# Nanobody mutations against a cellobiose-specific PTS system IIA component

The target was the cellobiose-specific PTS system IIA component from Lachnospiraceae.

Target sequence: MDSEKLVQVAMNVIMHAGDARDYIRKAGTKLSALDLDGVEELLKKASAELVEAHKAQTSVLQNEAEGDSVPMTVLFSHAQDTLMTVESEQYMISILYQCLKNMKKGEK

Starting nanobody, numbered sequentially along the chain: QLQLVESGGGLVQAGGSMRLSCAASGSIIGYSMGWHRQAPGKQRELVAAIDDLFEYYDDSVKGRFTISRDNTKNTVYLQMNSLKVEDTAVYYCARLQLSASVLPYWGQGTQVTVSS

Modelled complex:
Amino acid sequence: MDSEKLVQVAMNVIMHAGDARDYIRKAGTKLSALDLDGVEELLKKASAELVEAHKAQTSVLQNEAEGDSVPMTVLFSHAQDTLMTVESEQYMISILYQCLKNMKKGEK
Amino acid sequence: QLQLVESGGGLVQAGGSMRLSCAASGSIIGYSMGWHRQAPGKQRELVAAIDDLFEYYDDSVKGRFTISRDNTKNTVYLQMNSLKVEDTAVYYCARLQLSASVLPYWGQGTQVTVSS
């Protein structure tokens, strides 16, 4: 894979992961105020962006499986770290959302 | 180390149905799991994905394929209905979150062949 293509893949991953993070953080702000309205829709949008990030990196993963060398650049490492941290945030916010939903079901 | 084992592939006539299974050696709770496929001469493509709240389907399979999971069996399923010849591919199960080696966990794949 040439370096220009790897940069485009990395930037696409960062962009989609960043958009997902924005939705997640909006959901987190609502949850901290105990406002569950619209949280599921925000988390759906985050999941959709994360799927797009995975699709953007598919060619890199396929090259590695076929034995082609993929250079480990600072930008590509940043893209992977960004995607991994956003996925962790999405998981944690999803747990918080479920906990708050269950607590509200149990009130009264 | 996580291992994924696909099963359920085979030969089926167009219009038929088939269910694929993916058994994981560890818990799948909290992870995004996906089914990919690779037809001869084509790149591997994501067909469906599932996490704790949401399901994703590629447009080419919406309404025909259903992804599901059984957390007690650590198993992901792909129910494929109204199969078409163009669905012929090797189907791979994956955990979408990367491993420590910066790669998704992949299974070995199961062949699905749809005859006219």

All structures and outcomes below were computed, and none was confirmed by experiment.

## Candidate 1: G30S/F54V

The starting nanobody was the first parent sequence. Its Gly30, in CDR1, grazed target Tyr91, while Phe54, in CDR2, rested against target Ser47. With G30S/F54V, predicted affinity worsened, and no reliable binding pose emerged. Valine may have offered too little packing surface, or serine may have restricted the loop.

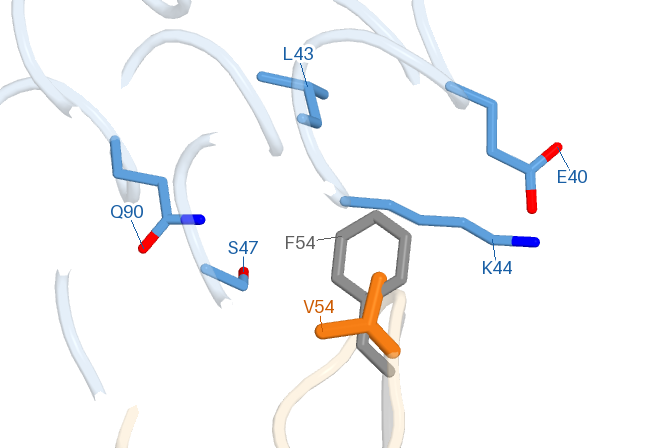
F54V is shown near target Glu40, Leu43, Lys44 and Ser47, with the old side chain gray, the new one orange and target residues blue. Dashes in these pictures mark polar contacts in a single prediction; the text counts only contacts that most of the models share.

## Candidate 2: L96N

Binder Leu96, in CDR3, lay against target His54. The complex bearing L96N was predicted to be looser than the parent's, and its geometry was uncertain. Asparagine is close to leucine in size, but its polar amide is costly to bury and probably suited this contact less well.

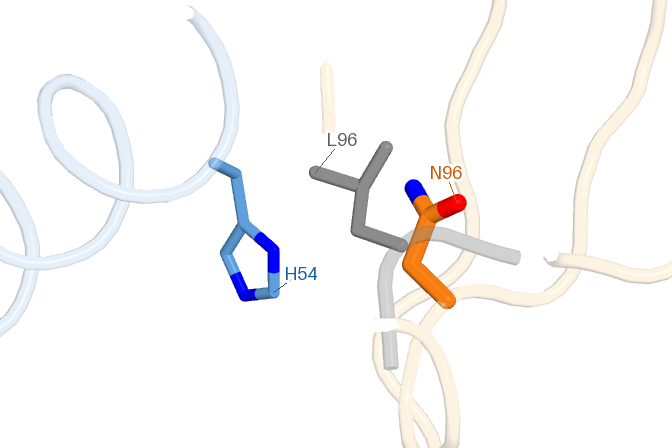
L96N is shown beside target His54.

## Candidate 3: L53I/Y56K

In CDR2, Leu53 touched target Leu43, while Tyr56 covered target Val51 and hydrogen-bonded to target Lys55. The L53I/Y56K variant underperformed the parent sequence in predicted binding and could not be placed with confidence. Trading a ring for a positive charge near Lys55 was a plausible cause, though isoleucine's different branching could also have mattered.

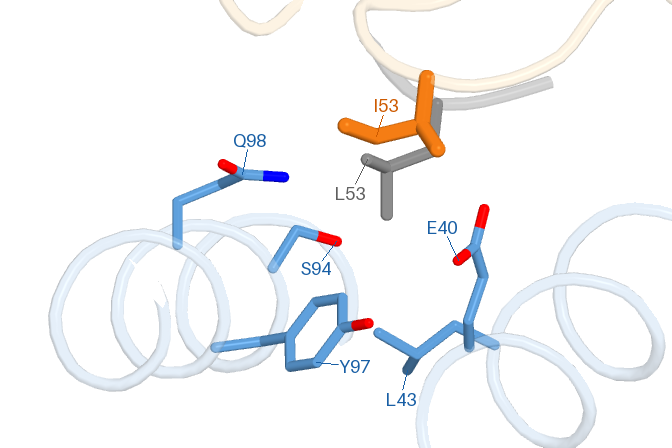
L53I is overlaid on the parent's pose near target Leu43, Ser94, Tyr97 and Gln98.

## Candidate 4: F54H

This mutation replaced binder Phe54, which sat on target Ser47, with another aromatic residue. Put simply, F54H was expected to make the binder stick less tightly. No dependable pose was found. Histidine is smaller and more polar, suggesting that the position needed a broad nonpolar surface as well as a ring.

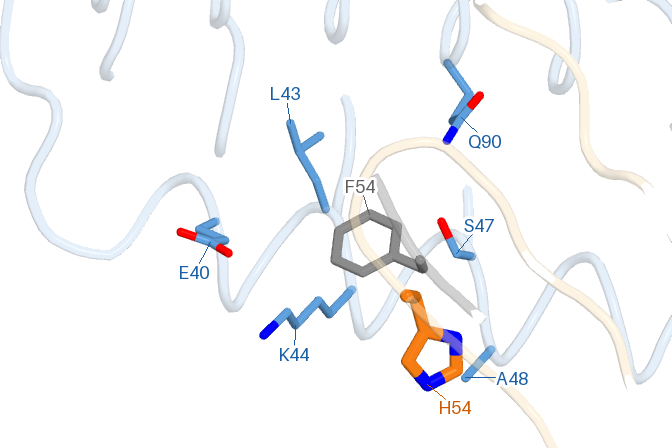
F54H is shown near target Lys44, Ser47 and Ala48.

## Candidate 5: D52G/F54L

Asp52, in CDR2, had no consistent target contact and was mutated together with Phe54, the partner of target Ser47. Computed affinity fell with D52G/F54L, leaving the pose unresolved. Leucine may have been a poor substitute for a flat ring, or glycine may have loosened the loop.

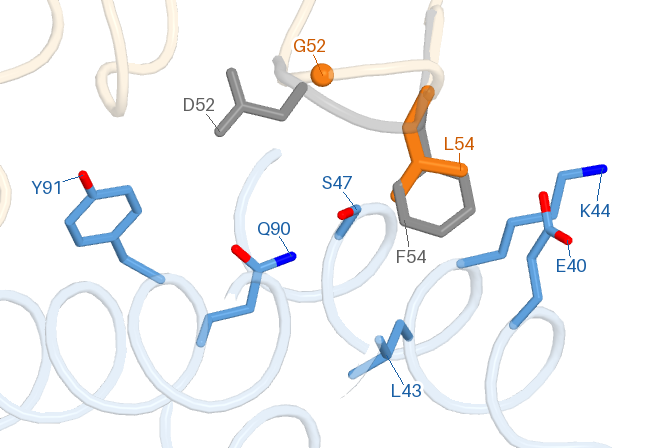
D52G/F54L is overlaid on the parent's pose near target Lys44, Ser47, Gln90 and Tyr91.

## Candidate 6: L96F

Binder Leu96, against target His54, was enlarged to phenylalanine. The modelled L96F complex was looser than the parent's and had no trustworthy pose. Since both a polar residue and a bulkier nonpolar one fared worse, this site probably depended on leucine's shape as well as its hydrophobicity.

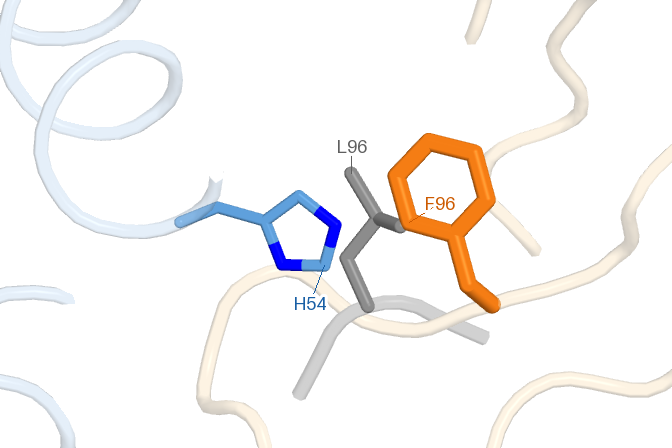
L96F is shown beside target His54.

## Candidate 7: L53Q

Binder Leu53 made a nonpolar contact with target Leu43. Predicted binding of the L53Q variant fell short of the parent's, and its placement was uncertain. Glutamine's amide was probably a poor partner for the target's hydrocarbon side chain.

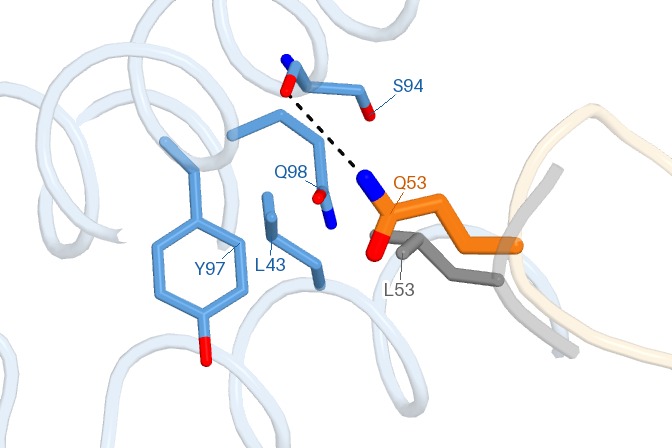
L53Q is shown among target Leu43, Ser94, Tyr97 and Gln98.

## Candidate 8: D51T

Asp51, in CDR2, hydrogen-bonded to target Ser47. D51T was predicted to make the binder hold less tightly, and it gave no reliable pose. Threonine can also form hydrogen bonds, but its hydroxyl sits closer to the backbone and may not have reached the serine.

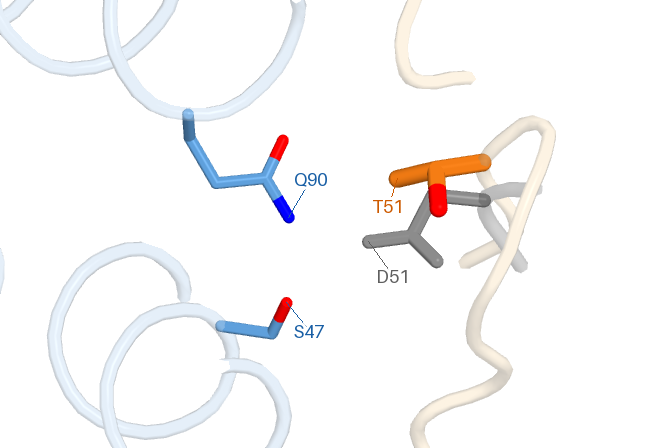
D51T is shown with target Ser47 and Gln90.

## Candidate 9: L53V

Binder Leu53, next to target Leu43, was shortened to valine. With L53V, predicted affinity improved, and this became the parent sequence. Val53 touched both Leu43 and Lys44 of the target, although binder Leu103 lost its packing against target Glu64. A smaller, still nonpolar side chain may have let CDR2 settle more comfortably against the helix.

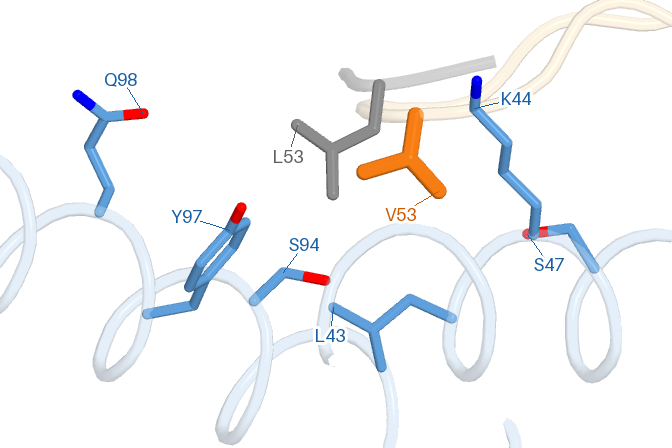
L53V is shown near target Leu43, Lys44 and Tyr97.

## Candidate 10: D51N

Binder Asp51, the hydrogen-bond partner of target Ser47, was exchanged for its neutral amide counterpart. The D51N complex was predicted to be far looser than the parent's, with no clear pose. Shape hardly changed, so this particular parent may have relied on aspartate's charge or hydrogen-bonding pattern.

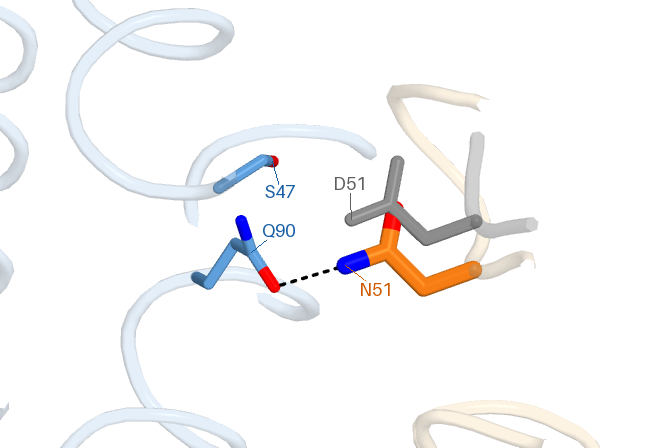
D51N is shown with target Ser47 and Gln90.

## Candidate 11: Y31L

Tyr31, in CDR1, made no lasting contact with the target. The Y31L variant outperformed the parent sequence in predicted binding and was carried forward. Leu31 had no steady contact either, but binder Phe54 gained packing against target Lys44. The benefit may have been indirect, with a smaller residue allowing neighboring loops to adjust.

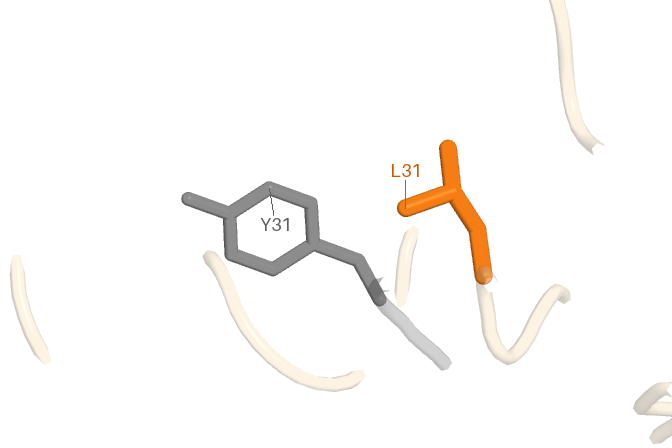
Y31L is shown with no target residue close enough to draw.

## Candidate 12: I29V

Ile29, in CDR1, only brushed target Tyr91. I29V was expected to leave the binder sticking about as before, and it was not kept. Val29 brushed the same tyrosine, and binder Leu98 picked up a contact with target Leu83. The deleted carbon apparently contributed little at this edge.

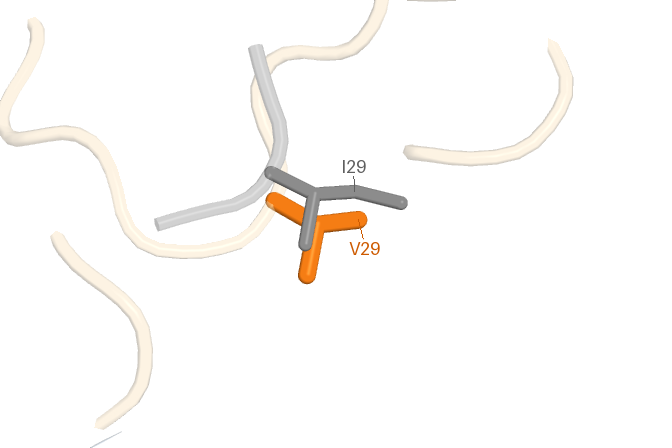
I29V is shown with no target residue in drawing range.

## Candidate 13: D51N/S101F

Binder Asp51 hydrogen-bonded to target Ser47, whereas Ser101, in CDR3, had no regular partner. Predicted affinity rose with D51N/S101F, and both mutations entered the parent sequence.

Asn51 kept the bond to Ser47, Phe101 nestled against target Met72, Phe76, Ser77 and Gln80, and binder Val53 gained contact with target Tyr97. The new ring may have anchored CDR3 on a partly nonpolar patch well enough to accommodate Asn51. However, S101F was never tested alone, and the parent had acquired Y31L since D51N's poor showing, so the credit could not be assigned.

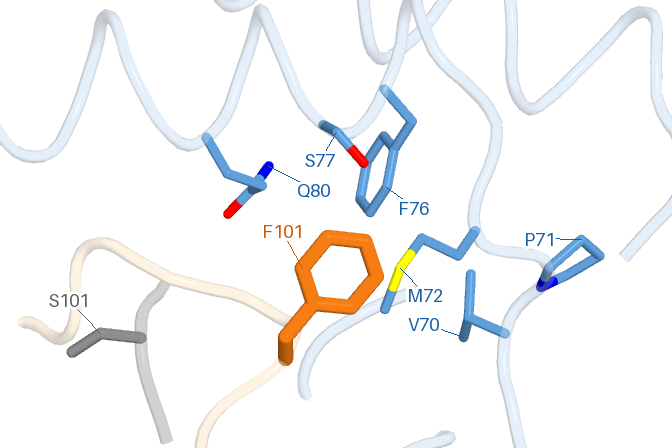
S101F is shown near target Met72, Phe76, Ser77 and Gln80, with the old binder overlaid on the new pose.

## Candidate 14: F54K/S99F

Binder Phe54 now lay across target Lys44, Ser47 and Ala48, and Ser99, in CDR3, touched target Met84. The complex bearing F54K/S99F was predicted to be much looser than the parent's, and no convincing pose remained. Lys54 may have sacrificed ring packing and repelled target Lys44, while Phe99 may have crowded Met84.

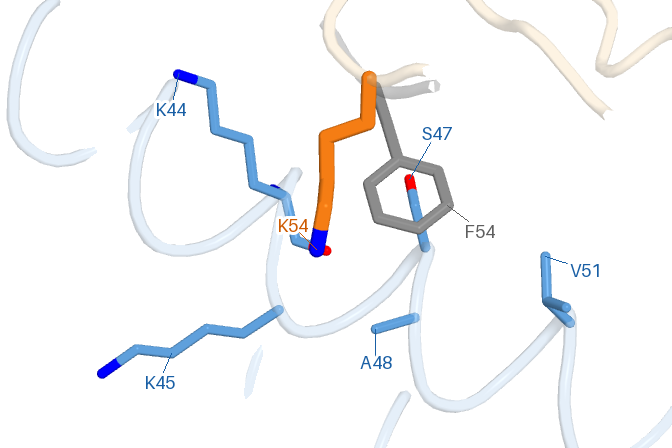
F54K is overlaid on the parent's pose near target Lys44, Lys45, Ser47 and Ala48.

## Candidate 15: V102G

Val102, in CDR3, had no persistent target contact. Predicted binding of the V102G variant roughly matched that of the parent sequence, which was retained. Gly102 likewise had no steady partner. Binder Gln43 gained contact with target Gln62, but Tyr56 and Ser99 lost their packing against target Lys55 and Met84, respectively, and Leu98 lost its backbone hydrogen bond to target Gln57. The valine seemed dispensable despite these rearrangements.

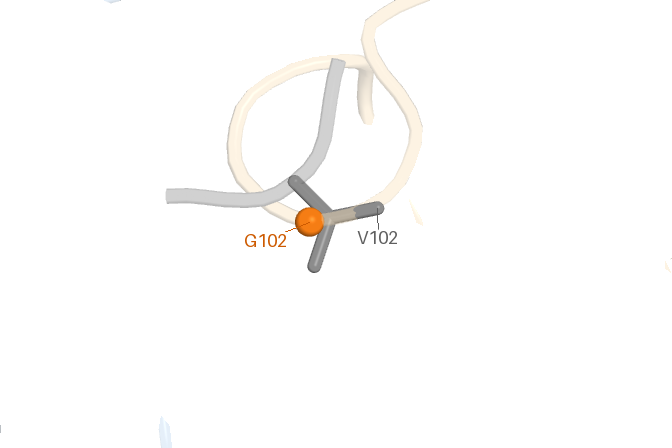
V102G is shown with no target residue near enough to include.

## Candidate 16: A49S

Ala49, in CDR2, lightly touched target Val51. In short, A49S was predicted to weaken the binder's grip. Ser49 made no stable contact, and the pose shifted. Binder Arg44, Asn51 and Asp52 gained interactions with target Gln62, Gln90 and Tyr91, respectively, while binder Leu31, His36 and Val53 lost theirs with target Tyr91, His54 and Glu40. The added hydroxyl may have nudged the binder into a less favorable position.

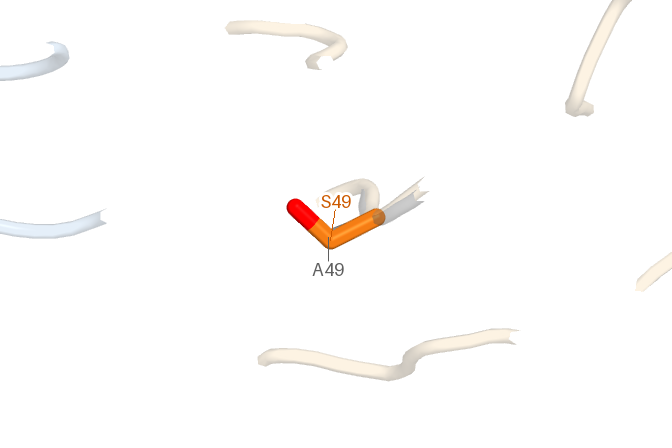
A49S is shown with the old binder overlaid on the new pose and no target residue in range.

## Candidate 17: Y56F

Binder Tyr56 leaned on target Val51 and Lys55 and hydrogen-bonded to the latter. With Y56F, computed affinity dropped sharply, and the pose became uncertain. Phenylalanine keeps the ring and lacks only the hydroxyl, so the hydrogen bond was probably an important part of this contact.

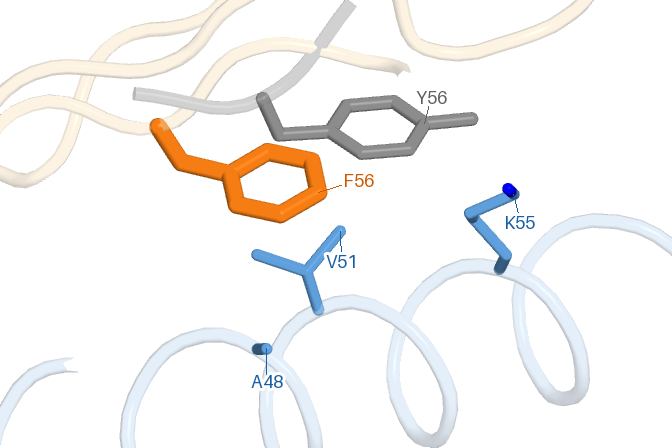
Y56F is shown with target Ala48, Val51 and Lys55.

## Candidate 18: A100R

Ala100, in CDR3, touched target Phe76 and made a backbone hydrogen bond to target Gln80. The A100R complex was predicted to be about as tight as the parent's, so the mutation was not adopted. Arg100 formed a salt bridge with target Glu64, binder Arg95 formed another with target Glu87, and binder Gln97 reached target Leu83. Meanwhile, Phe101 lost its contacts with target Met72 and Phe76. The new charge pairs may simply have offset the lost packing.

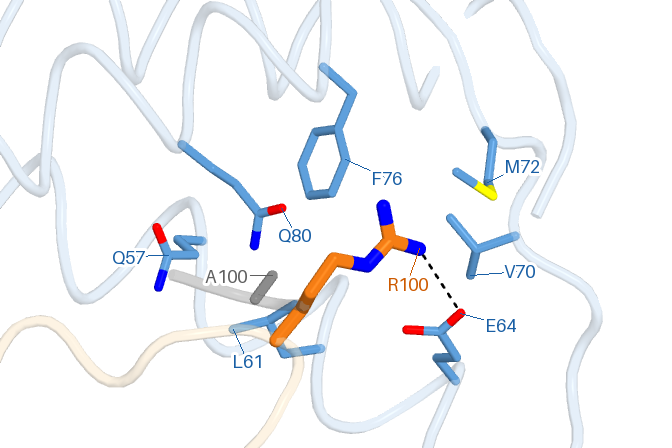
A100R is shown near target Glu64, Met72, Phe76 and Gln80.

## Candidate 19: S32G/L103I

Ser32, in CDR1, and Leu103, in CDR3, made glancing contacts with target Gln90 and Glu64, respectively. The S32G/L103I variant trailed the parent sequence in predicted binding. Neither new residue held a target contact, although binder Arg95 gained a salt bridge to target Glu87. The contacts did not clearly explain the decline or show which mutation caused it.

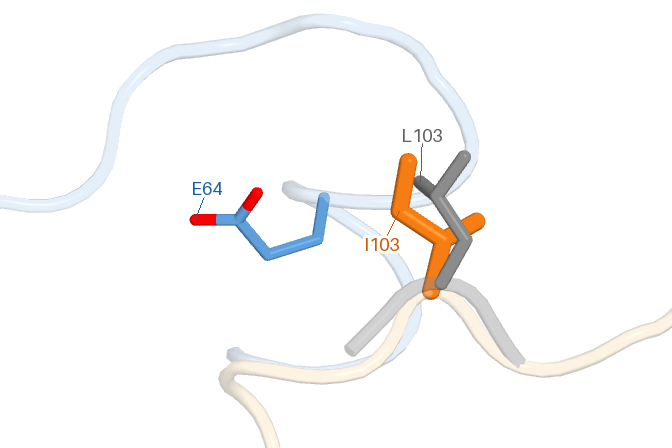
L103I is shown beside target Glu64.

## The final design: Y31L/D51N/L53V/S101F

Candidate 13 was the best overall. Its predicted binding was far better than that of the starting nanobody, and its interface was modelled with moderate confidence.

Final sequence: QLQLVESGGGLVQAGGSMRLSCAASGSIIGLSMGWHRQAPGKQRELVAAINDVFEYYDDSVKGRFTISRDNTKNTVYLQMNSLKVEDTAVYYCARLQLSAFVLPYWGQGTQVTVSS

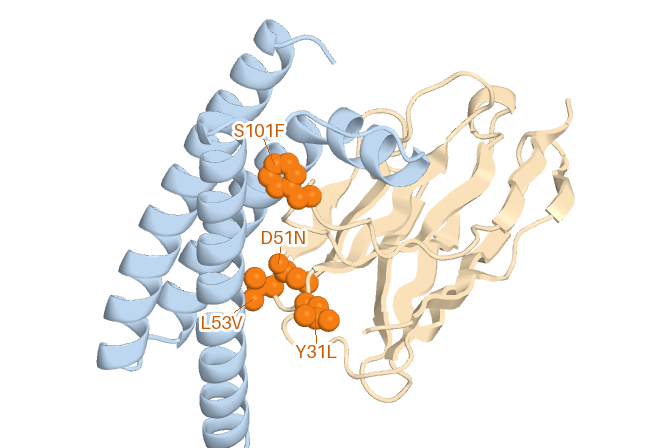
The final complex is shown with the target pale blue, the binder pale orange and the side chains changed by Y31L/D51N/L53V/S101F as orange spheres.

## What this target wants from a binder

In CDR2, the predictions favored a compact nonpolar valine at position 53, against target Glu40, Leu43, Lys44 and Tyr97, and phenylalanine at 54, across target Lys44, Ser47 and Ala48. They also favored tyrosine at 56, with its ring on target Val51 and its hydroxyl available to Lys55. Position 51 hydrogen-bonded to target Ser47 as either aspartate or asparagine, though asparagine fared well only with Leu31 and Phe101 present.

In CDR3, the favored arrangement placed Leu96 against target His54, Leu98 against target Leu83, Met84 and Glu87, and the Phe101 ring on the patch around target Met72 and Phe76. Between them, the small Ser99 touched target Met84, and Ala100 met target Phe76 and Gln80. In CDR1, leucine was preferred to tyrosine at 31 and reached target Tyr91 in the final model. Framework His36, Arg44 and Leu46 contacted target His54, Gln62 and Lys55, respectively, but were never varied.

The predictions argued against polar replacements at binder positions 49, 53, 54 and 96, threonine at 51, extra bulk at 96 and removal of the Tyr56 hydroxyl. Trimming positions 29 or 102 brought no predicted gain, and neither did salt bridges that came at the cost of nonpolar packing.